Designing a Minibinder Against a Bacterial SPOR Domain

Our target is a SPOR domain-containing protein from Bacteria; domains of this family are well known for binding septal peptidoglycan. The site poses a mixed chemical problem. Strands present valines and an aromatic ring, which favor a greasy partner. Around them sit arginines, glutamines, a tyrosine and proline-containing loops, which ask for polarity, charge or flat packing. A binder has to cover the first without neglecting the second.

Everything here, structures and binding outcomes alike, comes from computational prediction, not from laboratory measurement.

Target sequence: MPDAVKSRYVIQLERPGERVDMEFVRALLGGTGVELDAEYGPVPVNPGLGRFVVRGFASPEARALAERIPGIKFFADARQQPVD

Starting binder, a 94-residue minibinder: PSKKIEKIAKKLKKLIVEIVRIYEETPDEEEADKKAEKIKKKIVKSVPKAEAMEIMIELAKLFDEDPEYADNYIAGSILYGYAFTFRDIAKEAQ

In silico complex, binder last:
């Protein structure tokens, strides 16, 4: 294969009733091939619904496997805003 | 949430909706980035560091409550990209 085609994504996890930390996320996405960015941990966007986002890199194959997991959605990672 | 949090989140929702419309109307991503640049800077400048994560959570709720944007992929991409930006802003207050 030529250089791996991995894209950066924001990955939404919606897991009501779960304690969503990076250990949980790694266990949930383990085996998919998604490379997680652990720098920030999961970021809460609606913690009452168990909704958090993480950032990661994935090939199309890794994304497809991960998207089959209940509560997982991938979004294109919008360009980060400069901290000016 | 406090009235301050709600007011800022409502302002930011309007600004993000402007960005969503730019990306919906502008097929060339580089051109869309240029059109959205000043709005993106205004968003960051509008976020007080101490309340950044509370504002992020309120902002996400406002988008969830809006049927026009709740399932909009472009809106989700832009909104959730800001989750990490707001986390960075909050860290500067610590």
């Amino acid at each position: 294969m030529p250089d791996a085609v991995k894209s950066r994504y924001v990955i939404q996890l919606e897991r009501p009733g779960e304690r969503v930390d990076m250990e949980f996320v790694r266990a949930l996405l383990g085996g998919t091939g998604v490379e997680l960015d652990a720098e920030y941990g999961p970021v809460p966007v609606n913690p009452g619904l168990g909704r958090f986002v993480v950032r990661g890199f994935a090939s199309p194959e890794a994304r497809a496997l991960a998207e089959r997991i209940p509560g997982i959605k991938f979004f294109a990672d919008a360009r980060q805003q400069p901290v000016d | 949430p406090s009235k301050k949090i709600e007011k800022i989140a409502k302002k930011l929702k309007k600004l993000i909706v402007e960005i969503v419309r730019i990306y919906e109307e502008t097929p060339d991503e580089e051109e869309a980035d240029k059109k959205a640049e000043k709005i993106k800077k205004k968003i960051v400048k509008s976020v007080p560091k101490a309340e950044a994560m509370e504002i992020m959570i309120e902002l996400a709720k406002l988008f969830d409550e809006d049927p026009e944007y709740a399932d909009n992929y472009i809106a989700g991409s832009i909104l959730y990209g800001y989750a990490f930006t707001f986390r960075d802003i909050a860290k500067e207050a610590q």

In the starting model, binder helix 4 carries most of the interface. Its Phe84 packs among target Val10, Val43, Val53, Val54 and Arg55, while its Tyr80 packs on Val45, Val53 and Phe75 and hydrogen-bonds to Gln12. Binder helix 3 adds Met53 on Pro44, Ile57 on Pro47, and a salt bridge from Asp64 to Arg51. Helix 2 reaches the loops through Asp33 and Lys40. Each variant below is built on the best design so far.

1. The first variant is p.Lys40Val/p.Ile78Trp, on binder helices 2 and 4. Predicted binding is weaker, so the starting design stays. Lys40 had packed on target Gln81, and Val40 holds no steady contact. Trp78 does settle on target Ala78, where Ile78 had only grazed it, and Tyr80 gains a hydrogen bond to Arg51. Valine's shorter side chain may simply not reach Gln81, but with two replacements made together, the blame can't be assigned.

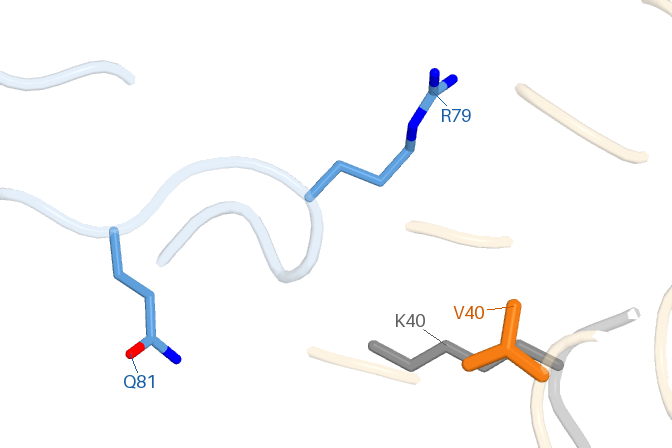
Close-up of p.Lys40Val with target Arg79 and Gln81; the old side chain is gray, the new one orange and the target blue. Each close-up shows one of several predicted models, with close polar atoms joined by dashes; the text follows the consensus of the predictions, so the two can differ.

2. Next comes p.Lys40Ala/p.Phe84Val, and here predicted binding is far weaker. The variant is set aside. Lys40 again gives up its packing on target Gln81. At position 84, in the middle of helix 4, phenylalanine had touched Val10, Val43, Val53, Val54 and Arg55; valine touches only Tyr40. The likely reason is size, since valine is too small to fill the space of an aromatic ring, though the lysine change could contribute.

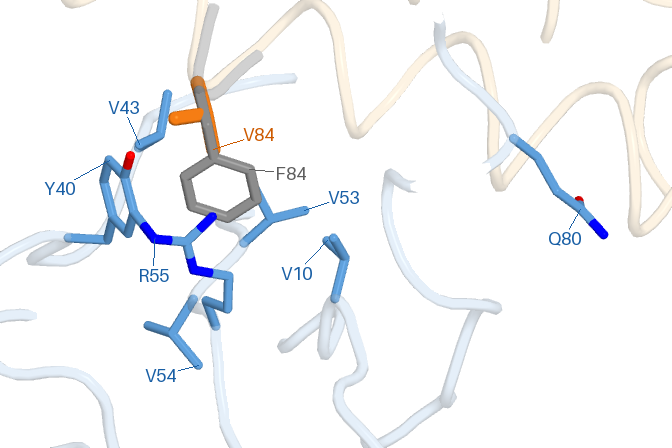
Close-up of p.Phe84Val with target Val10, Tyr40, Val43, Val53, Val54, Arg55 and Gln80.

3. Now a single replacement near the end of helix 4, p.Lys91Met. Predicted binding is about the same, and the starting design is kept. Lys91 had packed on target Tyr40; Met91 makes no steady contact with the target at all. Losing that contact costs nothing visible, which suggests that the lysine was contributing little here.

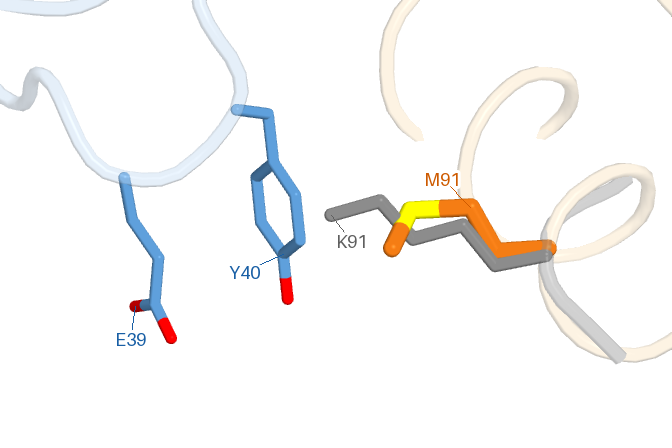
Close-up of p.Lys91Met with target Glu39 and Tyr40.

4. With p.Ala83Arg/p.Arg87Leu, predicted binding is far weaker, and we stay where we were. Ala83 is a small residue on helix 4 lying close to target Val43, Val45 and Val53. Arg87 had packed on Tyr40 and hydrogen-bonded to its backbone. The model gives no reliable placement for the variant, so there are no new contacts to read. A long, charged arginine is probably a poor guest among valines, but the loss of Arg87 is mixed into the same result.

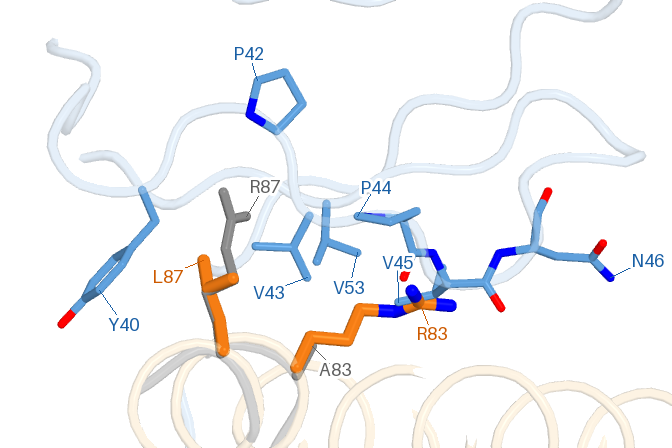
Close-up of p.Ala83Arg/p.Arg87Leu, laid onto the earlier design's pose, with target Tyr40, Pro42, Val43, Pro44, Val45, Asn46 and Val53.

5. The variant p.Tyr80Ile stands alone, so its effect can be read directly: predicted binding is far weaker, and the replacement is dropped. Tyr80 had done two jobs, packing on target Gln12, Val45, Val53 and Phe75 and hydrogen-bonding to Gln12. The variant's position on the target can't be trusted, so we can't list what Ile80 does instead. Isoleucine is greasy, but it has neither a ring nor a hydroxyl, and that may be why it fails to stand in.

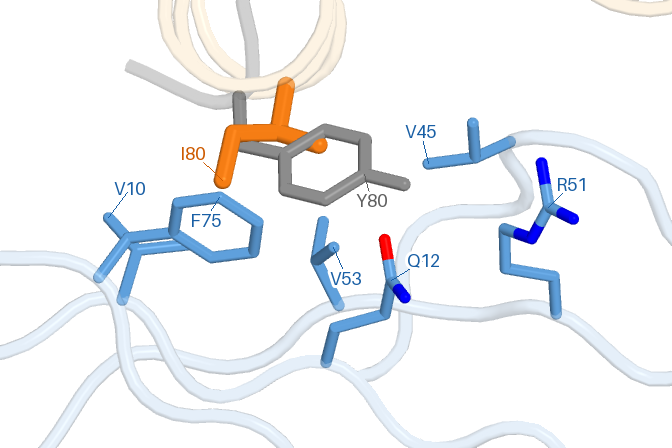
Close-up of p.Tyr80Ile with target Val10, Gln12, Val45, Arg51, Val53 and Phe75.

6. We move to p.Gly76Ile/p.Asp88Lys, both on helix 4. Predicted binding is stronger, and this becomes the best design so far. Gly76 had only skimmed target Phe75, whereas Ile76 packs on it. Asp88 had hydrogen-bonded to Tyr40; Lys88 packs on that same tyrosine. Elsewhere, Glu29 now packs on Arg79, Ala83 on Val43, and Arg87 hydrogen-bonds to the backbone of Pro42. Added greasy surface against Phe75 is a reasonable explanation, but the two replacements are not separated.

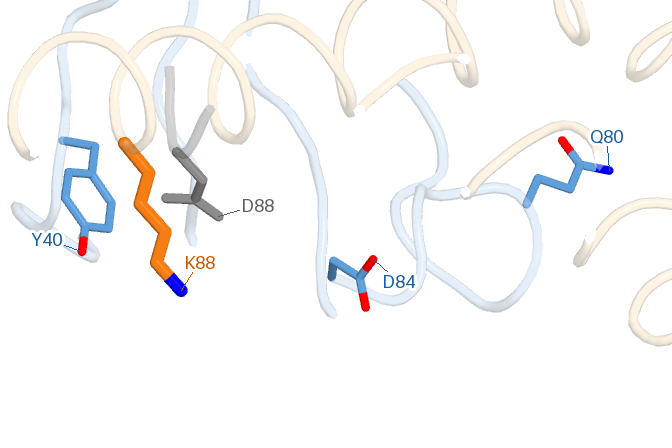
Close-up of p.Asp88Lys with target Tyr40, Gln80 and Asp84.

7. On that new background we try p.Thr85Ile/p.Lys91Ile. Predicted binding is stronger again, and both replacements are carried forward. Thr85 had come near target Pro82 without really engaging it; Ile85 packs on Gln80. Lys91, by now only loosely near Tyr40, becomes an isoleucine that packs on it. The design loses Ala83's packing on Val43 and Arg87's hydrogen bond to Pro42. The extra nonpolar surface probably outweighs those losses, though which isoleucine matters more stays open.

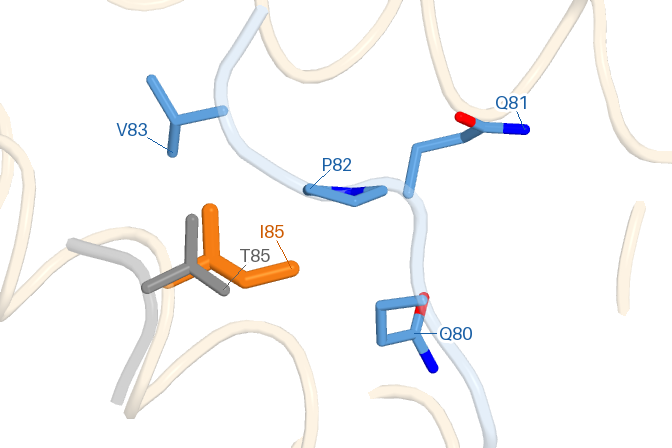
Close-up of p.Thr85Ile with target Gln80, Gln81, Pro82 and Val83.

8. The variant p.Ile78Gly/p.Arg87Tyr does not keep up: predicted binding is weaker, and the best design is unchanged. Ile78 had packed on target Gln80, and Gly78 scarcely meets the loop. Tyr87 keeps Arg87's packing on Tyr40 and Val43 and adds Pro44. Ile19, Tyr23 and Lys40 pick up contacts with Gln80 or Gln81, while Ile91 lets go of Tyr40. Glycine has no side chain to offer, a plausible cost, but the tyrosine may share the responsibility.

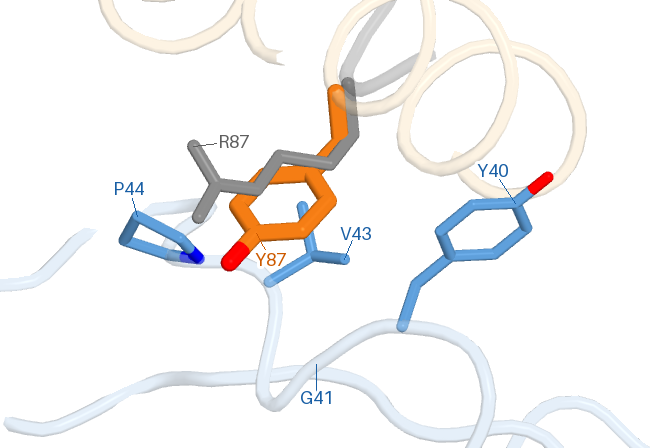
Close-up of p.Arg87Tyr with target Tyr40, Gly41, Val43 and Pro44.

9. Here the pair is p.Val44Ile/p.Tyr82Phe, on helices 2 and 4. Predicted binding is about the same, so neither is adopted. Val44 had no steady partner, and Ile44 packs on target Pro82. Phe82 packs on Gln80 just as Tyr82 did. Glu37 also gains packing on Pro82 and a hydrogen bond to the backbone of Val83. These added contacts bring no visible gain, and the model doesn't show why.

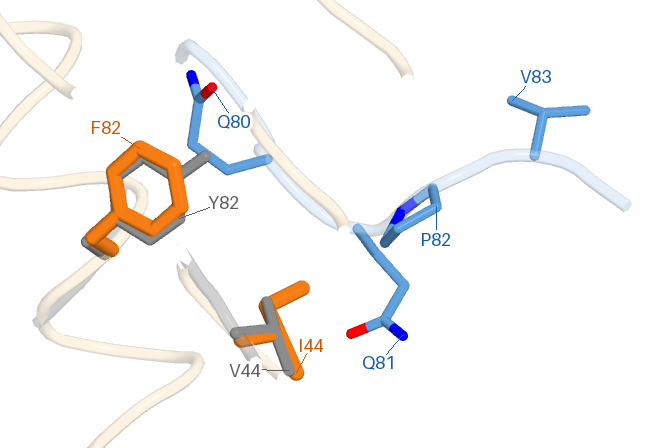
Close-up of p.Val44Ile/p.Tyr82Phe with target Gln80, Gln81, Pro82 and Val83.

10. We return to position 83 with a single replacement, p.Ala83Leu. Predicted binding is far weaker, and alanine stays. On paper the contacts look richer: Leu83 packs on target Val45, and Met56 reaches Val43 and Pro44. Against that, Ile57 loses Pro47. Leucine is a good deal bulkier than alanine, so it may be pushing the helices away from their preferred fit, and extra contacts don't make up for it.

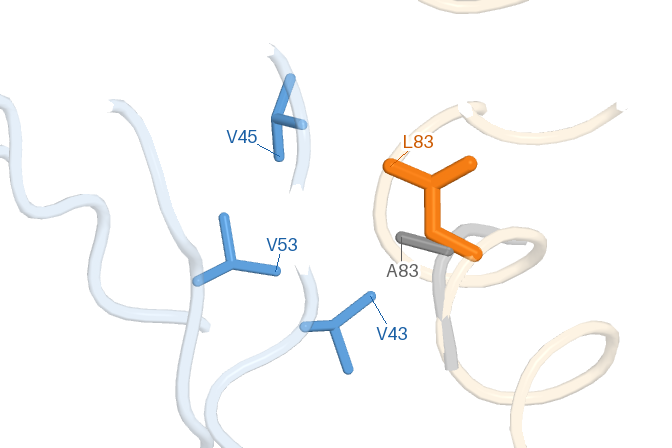
Close-up of p.Ala83Leu with target Val43, Val45 and Val53.

11. What about a larger ring at position 84? The variant is p.Phe84Trp/p.Ile85His, and predicted binding is far weaker, so it goes no further. Trp84 keeps all of Phe84's target contacts and adds Tyr40 and a hydrogen bond to the backbone of Glu39. His85 trades Ile85's packing on Gln80 for Pro82, and Tyr82 also reaches Pro82. The contact list doesn't explain so large a drop. Tryptophan's extra bulk could strain the pocket, but the histidine confounds that reading.

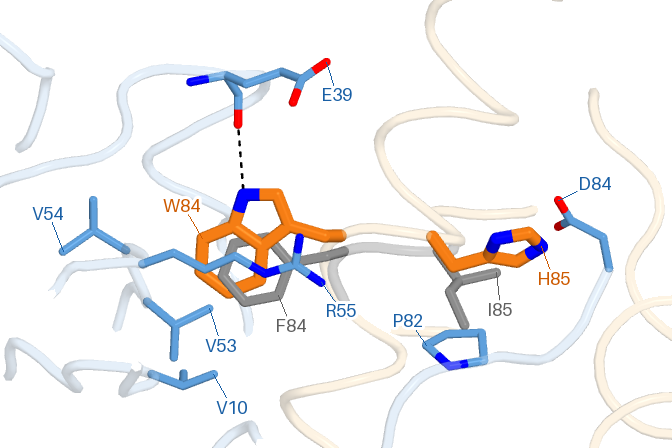
Close-up of p.Phe84Trp/p.Ile85His with target Val10, Glu39, Val53, Val54, Arg55, Pro82 and Asp84.

12. For p.Glu29Gln/p.Tyr82Phe, predicted binding is about the same, and the best design holds its place. Glu29, on helix 2, had made only passing contact with target Arg79; Gln29 makes none that lasts. Phe82 again packs on Gln80, as the tyrosine did. The likely reading is that the hydroxyl of Tyr82 matters little, since the ring keeps its contact without it.

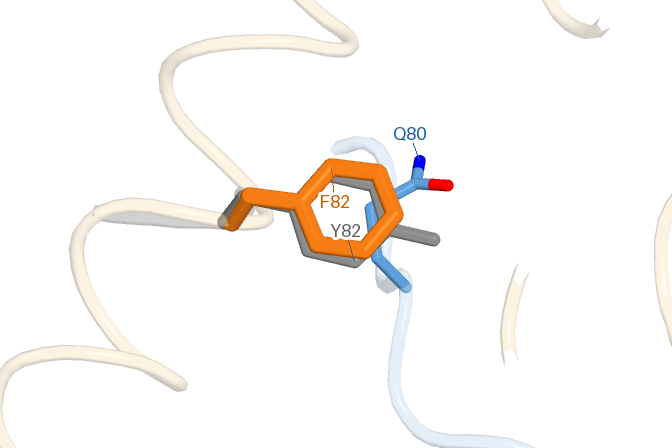
Close-up of p.Tyr82Phe with target Gln80.

13. Position 80 comes back in p.Val44Leu/p.Tyr80Arg. Predicted binding is far weaker, and the pair is rejected. Leu44 gains target Pro82. Arg80 keeps the hydrogen bond to Gln12 and packing on Val45 and Phe75, but gives up Val10 and Val53. Arg87 gains a hydrogen bond to the backbone of Tyr40, and Tyr73 loses its packing on Ala76. Arg80 also sits close to target Arg51, and repulsion between like charges is a probable part of the cost.

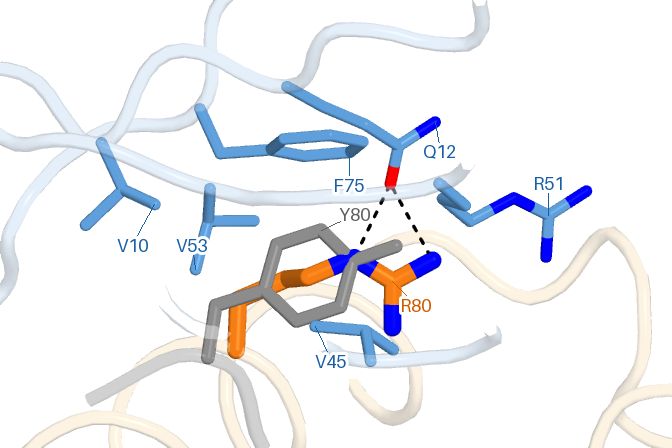
Close-up of p.Tyr80Arg with target Val10, Gln12, Val45, Arg51, Val53 and Phe75.

14. Two positive charges arrive together in p.Glu37Lys/p.Tyr82Arg. Predicted binding is far weaker, and nothing is carried over. Before the change, Glu37 had no steady target contact, while Tyr82 packed on Gln80. The variant has no dependable modelled position, so its new contacts can't be described. Arginine does remove the aromatic ring at position 82, which may hurt, but the charge reversal at position 37 could be just as important.

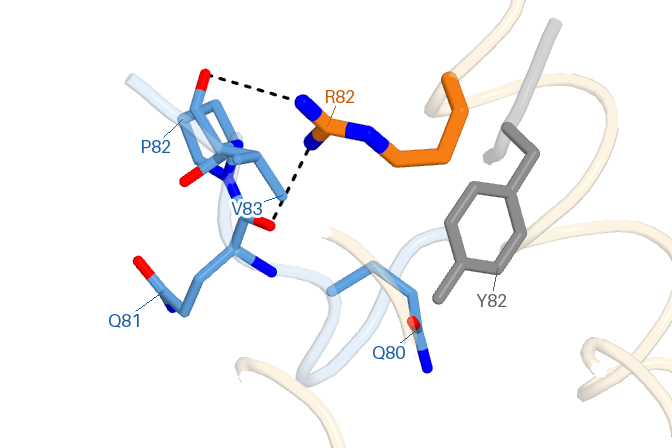
Close-up of p.Tyr82Arg with target Gln80, Gln81, Pro82 and Val83.

15. In p.Ile57Trp/p.Ser77Val, predicted binding is about the same, and the best design remains as it was. Trp57, on helix 3, keeps target Pro47 and adds Pro44, Val45 and a hydrogen bond to the backbone of Pro44. Val77 loses Ser77's hydrogen bond to the backbone of Ala76 but packs on Phe75, Ala76 and Gln80. Ala60 lets go of Val45. Gains and losses may roughly cancel here.

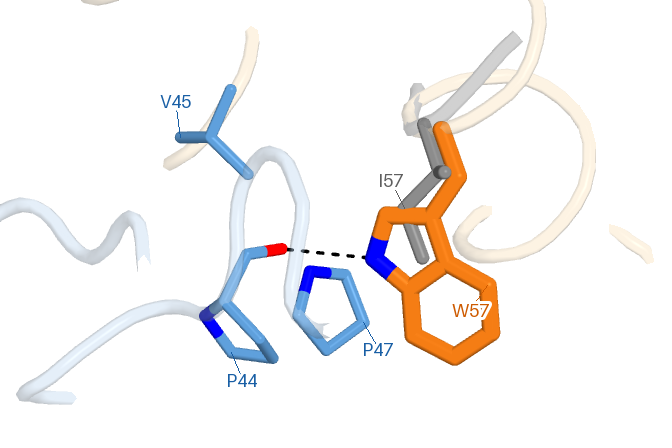
Close-up of p.Ile57Trp with target Pro44, Val45 and Pro47.

16. The variant p.Tyr73Leu/p.Phe84Leu removes two aromatic rings from helix 4. Predicted binding is far weaker, and both rings are kept. Tyr73 had packed on target Phe75 and Ala76 and hydrogen-bonded to the Ala76 backbone; Leu73 just brushes Phe75. Leu84 retains only Arg55 from Phe84's five partners. A new hydrogen bond from Arg87 to the Tyr40 backbone doesn't compensate. Losing aromatic surface is the probable cause, without saying which ring counts for more.

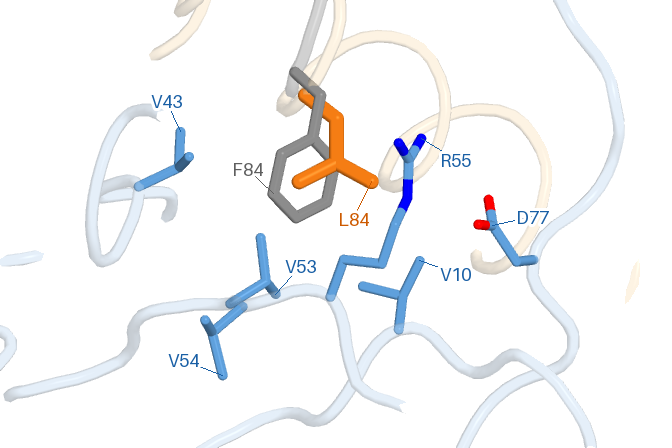
Close-up of p.Phe84Leu with target Val10, Val43, Val53, Val54, Arg55 and Asp77.

17. Finally, p.Tyr82Trp, on its own. Predicted binding is stronger, and the replacement is adopted. Tyr82 had packed on target Gln80; Trp82 still does, and adds a hydrogen bond to it. Glu37 now packs on Pro82 and Val83 and hydrogen-bonds to the Val83 backbone. Similar Glu37 contacts appeared in variant 9 without any gain, so they are unlikely to be the whole story. Tryptophan's larger ring, still able to hydrogen-bond, is the more likely reason.

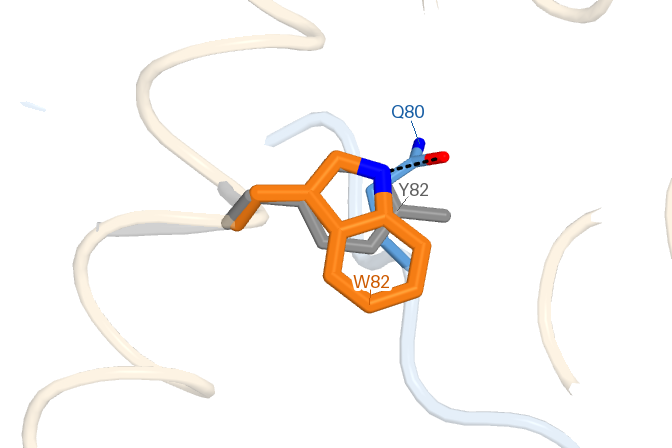
Close-up of p.Tyr82Trp with target Gln80.

That last variant is the overall best. It carries p.Gly76Ile, p.Tyr82Trp, p.Thr85Ile, p.Asp88Lys and p.Lys91Ile, and its predicted binding is far stronger than that of the starting design.

Final binder: PSKKIEKIAKKLKKLIVEIVRIYEETPDEEEADKKAEKIKKKIVKSVPKAEAMEIMIELAKLFDEDPEYADNYIAISILYGWAFIFRKIAIEAQ

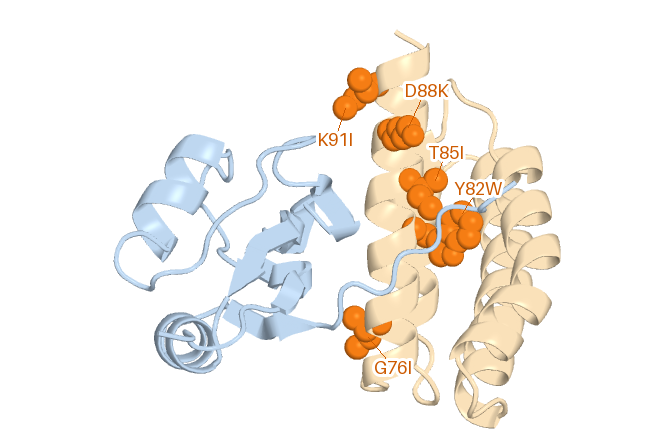
The whole final complex, with the target pale blue, the binder pale orange, and the side chains that differ from the start shown as orange spheres.

So what does this target want from a binder? The predictions favor an aromatic-rich helix laid across the valines. Position 80 wants tyrosine, which packs and hydrogen-bonds to Gln12: isoleucine alone fails badly, and arginine fails in a pair. Position 84 looks best as phenylalanine; valine, leucine and tryptophan all sit in much weaker variants, though always with a partner change. Position 83 should stay small, since leucine alone is costly.

Along the loop at Gln80 to Val83, position 82 favors a large aromatic. Tryptophan helps, phenylalanine is tolerated, and arginine appears only in a failed pair. Isoleucine at 78 and 85 suits this edge, although the evidence comes from paired changes. Isoleucine at 76, against Phe75, and lysine at 88 with isoleucine at 91, both against Tyr40, belong to pairs that improved the prediction.

Some advice is softer. Keeping Tyr73, Lys40 and Arg87 is prudent, because variants that replace them are all weaker, but none was changed alone. The Asp64 salt bridge with Arg51 persists in the final model and was never tested. What to avoid is clearer: bulk at position 83, loss of the tyrosine at 80, and, more tentatively, positive charge facing Arg51. A longer contact list, by itself, is no promise of stronger predicted binding.